# A nanobody against a TfoX/Sxy family protein

The target, a TfoX/Sxy family protein from a Chloroflexota bacterium, possibly a single domain of it: MPSQKIKAKSEKPKRAMPAFTKAPEEMVSLFERAMKDFPMAEMRKMFGYPAAFVNGNMFTGLFQEEMFLRLSDEDRAAIRKEYGTPLFEPMPGRPMRGYVLVPKYVRNSPKLLHMWLMKGMEYCKSLPAKVKRGRKSS

The starting nanobody: QVQLVESGGGLVQPGGSLRLSCVDSRSNAEFPQYNWYRQAPGKERELVAALDFLGRTNYADSVKGRFTISRDNAKNTVYLQMRDLKPEDTAVYYCNLREFGRYDGGPWGQGTQVTVSS

Backbone model:
Amino acid sequence: MPSQKIKAKSEKPKRAMPAFTKAPEEMVSLFERAMKDFPMAEMRKMFGYPAAFVNGNMFTGLFQEEMFLRLSDEDRAAIRKEYGTPLFEPMPGRPMRGYVLVPKYVRNSPKLLHMWLMKGMEYCKSLPAKVKRGRKSS
Amino acid sequence: QVQLVESGGGLVQPGGSLRLSCVDSRSNAEFPQYNWYRQAPGKERELVAALDFLGRTNYADSVKGRFTISRDNAKNTVYLQMRDLKPEDTAVYYCNLREFGRYDGGPWGQGTQVTVSS
């Protein structure tokens, strides 16, 4: 069968260098809206994805199409028991310690999302503060 | 402590090729992104290529199709293969390691000079 030429790709307009795959715009908007209630959080890009830190400890952010959240052992067990959400695995089979994915049901409920984000932030505030990694000055 | 050491720079004619190397002596990052940056005299440092722990790559528009970033895990080495070099590629090239979830920007190498000239 002769190959069909479905469509030749045209050159796209020039744009800024993207970091890998971006989070969907709707997820970025959801995350930015949620973070308005957390003005104490420091926002940073992690591999091109928005993430939030408190005292230098990351407590939440986006990765690919998901939102992740760092929680105490107790709260992590609770959210997993209630919603069955998986651990956050930035690489399949290799979970990032302390992190879970935020269930779709939770992230689509502003009140639930706020409550769980508060739990994550409060936990991370209780951790030792982090500063910039040591410089080669001493 | 992570220590990055670049090598492979030099003088090359336009159209030529060079392969830069960056050895990561500690190799204990769980979720690394390795970056190559470059800085020409009088210009700001710019990101040229990136390779993350999932094997995904990203390139500056000015080098797409000419540069390739890769990693040899057995040698803890990240490469930047540069082909069809142009005078505007002249710069000091730096290797940088980022880890997902780390607040700081990670360690940097010392840089290696690439000069493209007739």

The site combines a hydrophobic patch, including target F47, F63, F88 and M96, with charged neighbors E42, R44 and R133. Numbering is sequential along each chain, without an antibody scheme. All structures and binding effects are computed, and none has been tested experimentally. Each step makes substitutions in the reference, the best nanobody so far.

## The edge of CDR2

Problem: What does T57->I do to the starting design?

Solution: It is predicted to strengthen binding and becomes the reference. Threonine grazes target F20, while the more hydrophobic isoleucine grazes target P18. Such faint contacts do not explain the gain.

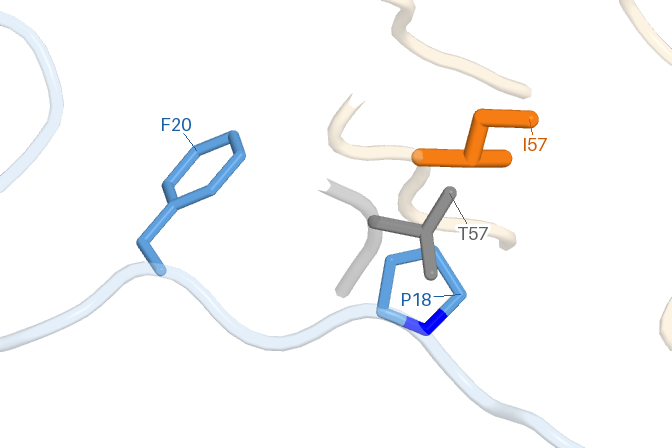
T57->I near target P18 and F20, with the old side chain gray, the new one orange and target residues blue. Only one of the repeated predictions is pictured each time, with dashes for its possible hydrogen bonds; the text counts only contacts that most of the models share.

## CDR3 and its neighboring loops

Problem: How does Q33->I/F100->I/Y103->V fare?

Solution: It comes out far behind in the prediction, with no reliable pose. In the reference, binder Q33 rests on target F20 and F47, F100 sits in the hydrophobic patch, and Y103 hydrogen-bonds to target E42 and R44. Smaller, branched side chains may not replace the two rings, but the three effects cannot be separated.

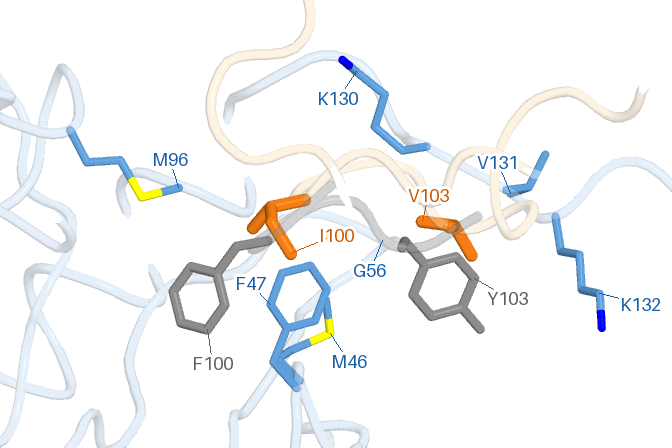
F100->I/Y103->V overlaid on the reference pose, near target M46, F47, G56 and M96.

Problem: What about F100->T alone?

Solution: This is predicted to be strongly deleterious, and the model cannot place the binder with confidence. Phenylalanine lies against target M46, F47, M58, F63, F68, F88 and M96. Threonine is probably too short and polar for this pocket of rings and methionines.

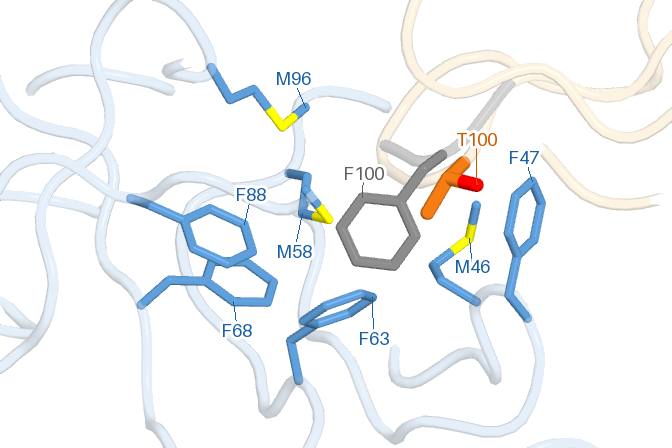
F100->T overlaid on the reference pose, among target M46, F47, F63 and F88.

Problem: What follows from Y103->H?

Solution: Predicted binding weakens greatly, and the pose becomes uncertain. Besides its hydrogen bonds, tyrosine packs against target R44, F53, G56, V131 and K132. Histidine keeps a ring, but may be too polar for this surface.

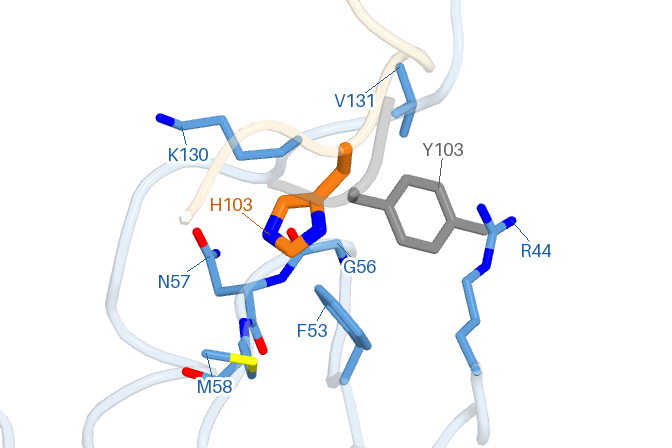
Y103->H overlaid on the reference pose, near target R44, F53 and G56.

Problem: Where does F31->Y/F53->M/G101->M land?

Solution: It lands far behind in the prediction, without a dependable pose. Binder F31 normally covers target P90, R94 and M96, and binder F53 covers target F47, F63, P90 and M91. Binder G101 skirts the pocket. An added hydroxyl, a lost ring or crowding at the glycine could each be responsible.

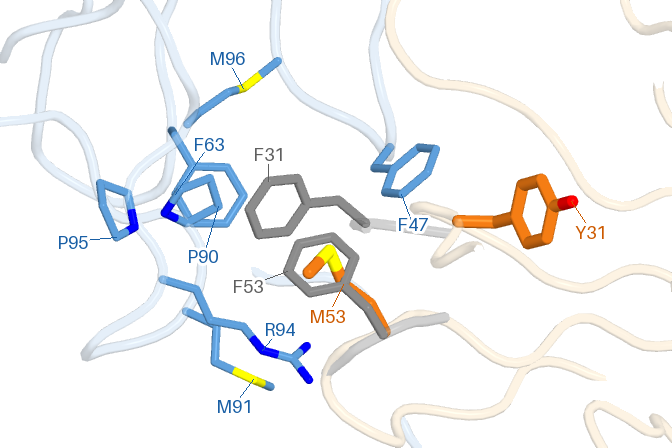
F31->Y/F53->M overlaid on the reference pose, near target F47, P90 and M91.

Problem: What is the effect of F100->Y/G101->Q/Y103->R?

Solution: The trio is predicted to weaken binding severely, and no convincing pose emerges. On the reference pose, it would bring a hydroxyl into the nonpolar pocket, bulk to its rim and a positive charge beside target R44. Any of these could be costly.

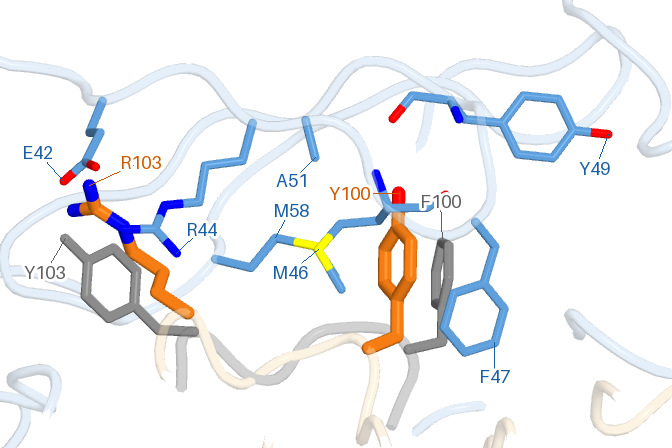
F100->Y/Y103->R overlaid on the reference pose, near target E42, R44, M46 and F47.

Problem: How does L54->W/R98->E/F100->M compare?

Solution: It comes out behind in the prediction. The pose shifts, and binder W54 trades leucine's contact with target F63 for F20, M91 and a hydrogen bond to the P90 backbone. Binder position 98 remains peripheral. Binder M100 reaches target P90 but loses M46, M58 and F68, suggesting that the flexible chain fills the pocket less well.

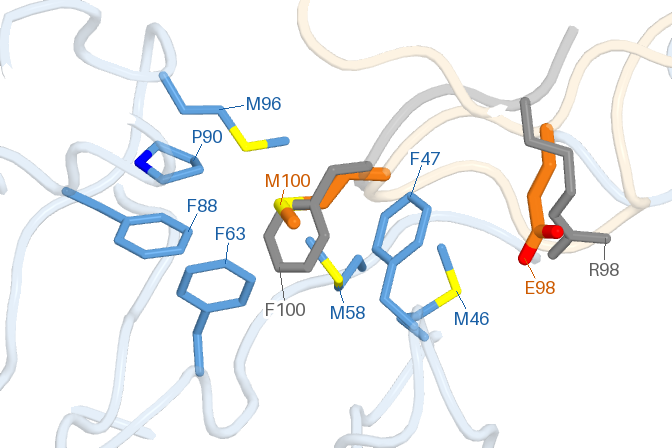
R98->E/F100->M near target M46, F47, M58 and F88.

## The rim of the interface

Problem: What happens with I57->T/R98->E/R102->S?

Solution: The combination is predicted to be beneficial and becomes the reference, undoing the first step's substitution. All three positions only brush the target, before and after. Elsewhere, binder Y103 gains packing on target K130, and binder D104 forms a salt bridge to target R133. Shedding two arginines may suit this basic neighborhood, though no substitution is isolated.

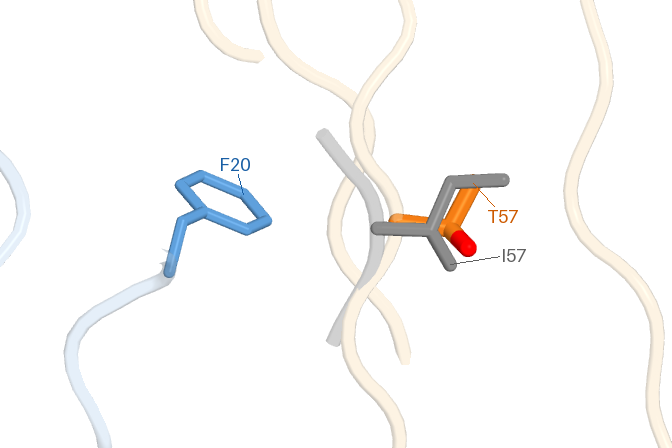
I57->T near target F20, with the previous binder overlaid on the new pose.

Problem: And Q33->M/R56->K/E98->Q?

Solution: This comes out ahead in the prediction and is carried forward as the reference. Binder M33 packs against target F47 as glutamine did, and its nonpolar chain may suit that ring better. Binder K56 gives up arginine's packing on target F20 and just grazes A19, while position 98 still brushes target F47. The contacts reveal no clear source of the gain.

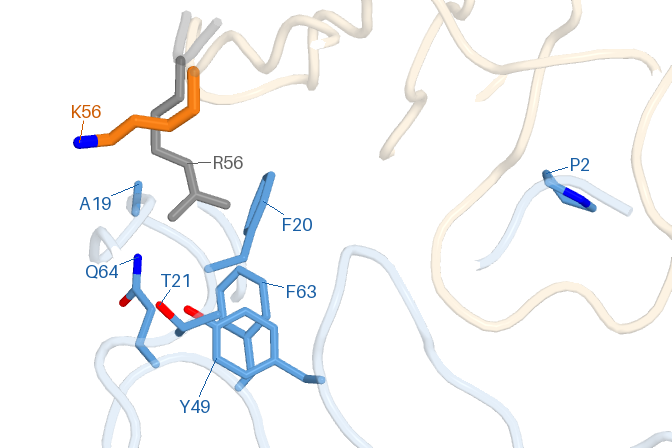
R56->K near target A19, F20 and Y49.

## In and around the hydrophobic pocket

Problem: What comes of K56->T/Q98->L/F100->L?

Solution: Predicted binding is much weaker. In a shifted pose, binder T56 gains packing on target A19 and F20, and L98 stays marginal. Binder L100 picks up target P90 but loses M46, M58, F63 and F68, so an underfilled pocket is a plausible cause.

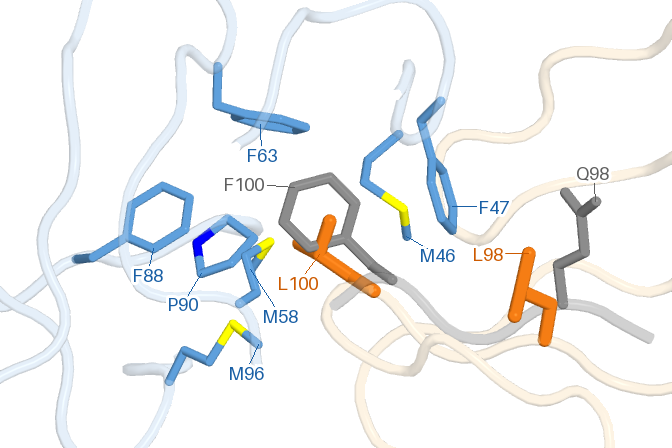
Q98->L/F100->L near target M46, F47, F63 and F88.

Problem: How does F53->V/F100->L/G106->D turn out?

Solution: It falls far behind in the prediction. The pose moves, and binder V53 and L100 both lose target F63, with L100 also losing M46 and F68. Binder D106 makes no lasting contact, whereas glycine grazed target R133. Shrinking two aromatic residues probably loosens the hydrophobic core.

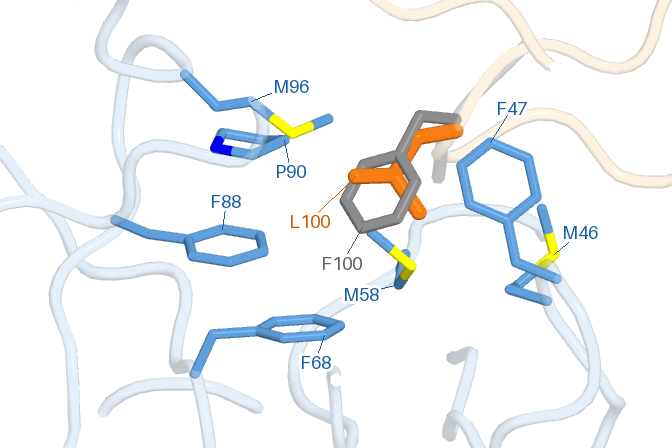
F100->L near target M46, F47, M58 and F68.

Problem: What does L54->V/G101->L/G105->D bring?

Solution: It is predicted to be highly deleterious, leaving the binder's placement unresolved. In the reference, binder L54 rests on target F63, G101 lies close to target M46 and M58, and G105 passes target K132 and R133. Replacing the glycines may crowd the interface or restrict CDR3's shape, though the shorter valine could also matter.

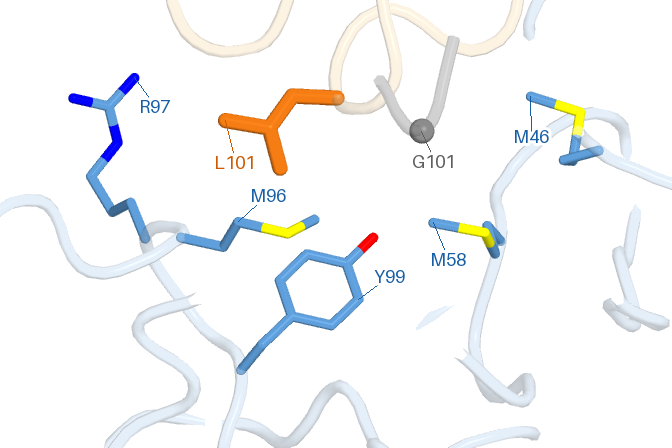
G101->L near target M46, M58 and M96.

Problem: What should we expect of F31->L/E99->K/S102->P?

Solution: The prediction puts it far behind, with no trustworthy pose. Binder F31 had covered target P90, R94 and M96, while E99 and S102 only skimmed target M46 and its neighbors. Losing a ring, reversing a charge and stiffening the loop are all possible causes.

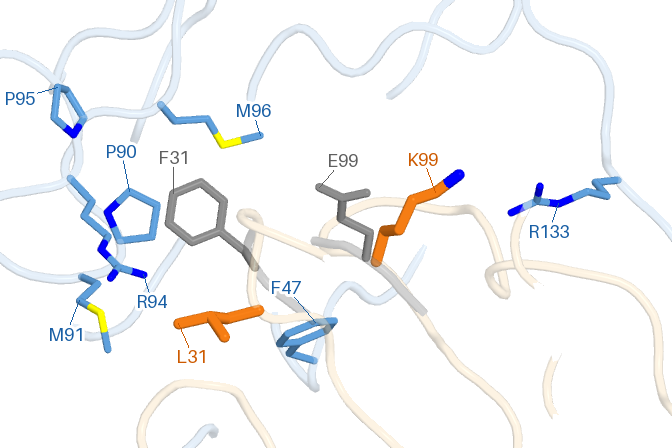
F31->L/E99->K overlaid on the reference pose, near target F47, P90, R94 and M96.

Problem: Where does M33->R/F100->L/S102->R stand?

Solution: It is predicted to weaken binding sharply. As the pose shifts, binder R33 adds target F20 to its F47 contact, and R102 stays peripheral. Binder L100 again misses target M46, F63 and F68. That recurring loss points toward leucine, although it is never tried alone.

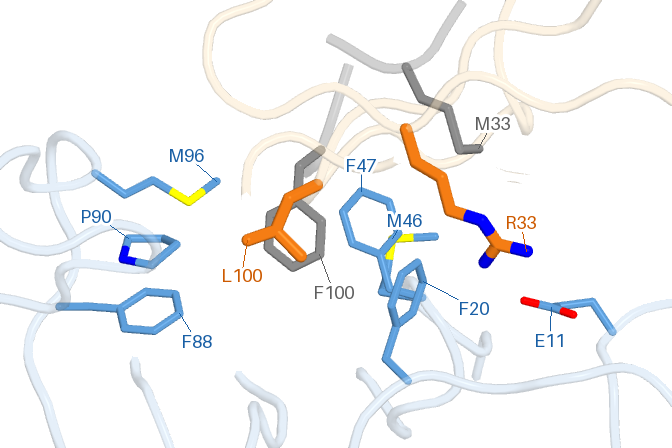
M33->R/F100->L near target F20, M46, F47 and F88.

## CDR3 against the charged flank

Problem: What does D104->F do?

Solution: It is predicted to be neutral, so the reference stays. Aspartate packs against target K132 and R133, whereas phenylalanine, in an altered pose, lies along K130, V131 and K132. Packing on these side chains may offset the lost negative charge.

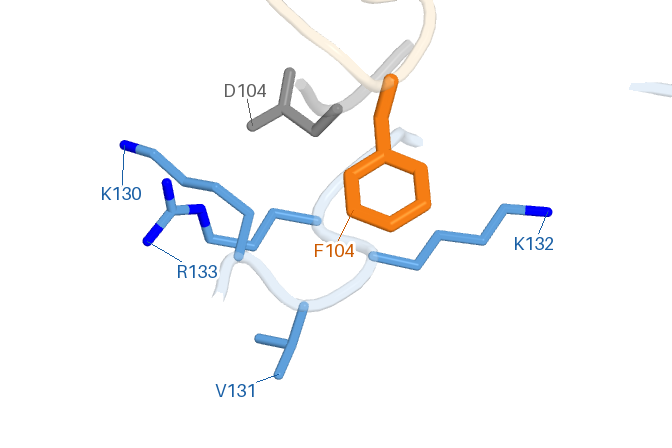
D104->F beside target K130, V131, K132 and R133.

Problem: And what of Y103->L?

Solution: It comes out about level in the prediction and is not adopted. The pose shifts, and leucine keeps only the packing on target R44 and F53, losing tyrosine's hydrogen bonds. Set beside the histidine result on an earlier reference, this suggests that hydrophobic contact matters more here than a ring or those bonds.

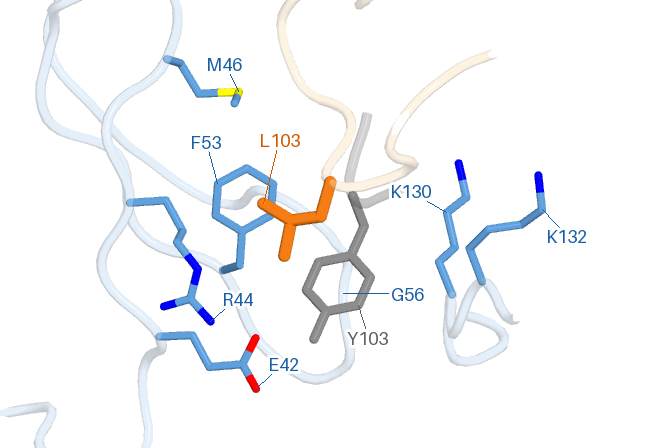
Y103->L near target E42, R44 and F53.

## What the target asks of a binder

The best design carries Q33->M/R56->K/R98->Q/R102->S. It comes out far ahead of the start in the prediction, with a confidently modeled interface.

Its sequence: QVQLVESGGGLVQPGGSLRLSCVDSRSNAEFPMYNWYRQAPGKERELVAALDFLGKTNYADSVKGRFTISRDNAKNTVYLQMRDLKPEDTAVYYCNLQEFGSYDGGPWGQGTQVTVSS

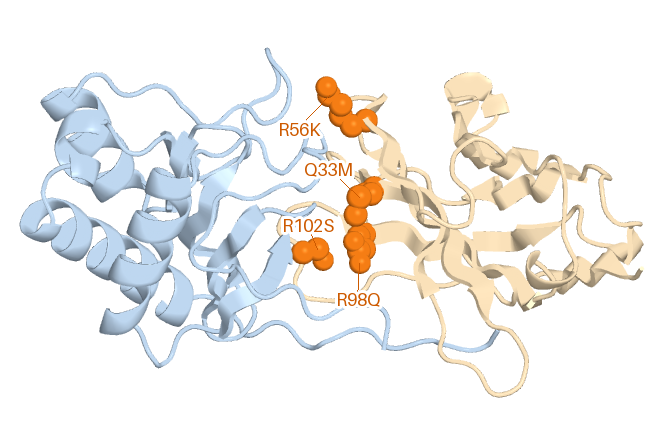
The final complex, with the target pale blue, the binder pale orange and side chains that differ from the start as orange spheres.

The predictions favor phenylalanine at binder position 100, filling the pocket lined by target M46, F47, F63, F68 and F88. Every variant replacing it falls behind, though only threonine is tried alone. At binder position 103 they favor hydrophobic packing on target R44 and F53, from tyrosine or leucine rather than histidine.

Binder F31, F53 and L54 extend the nonpolar contact, and G101 leaves room beside the pocket. All seem worth keeping, although they change only in combinations. Position 104 accepts aspartate or phenylalanine. The predicted gains come around the rim, in designs that shed arginines and keep the core. Avoid small or polar residues in the pocket, and be wary of added positive charge near the target's basic flank.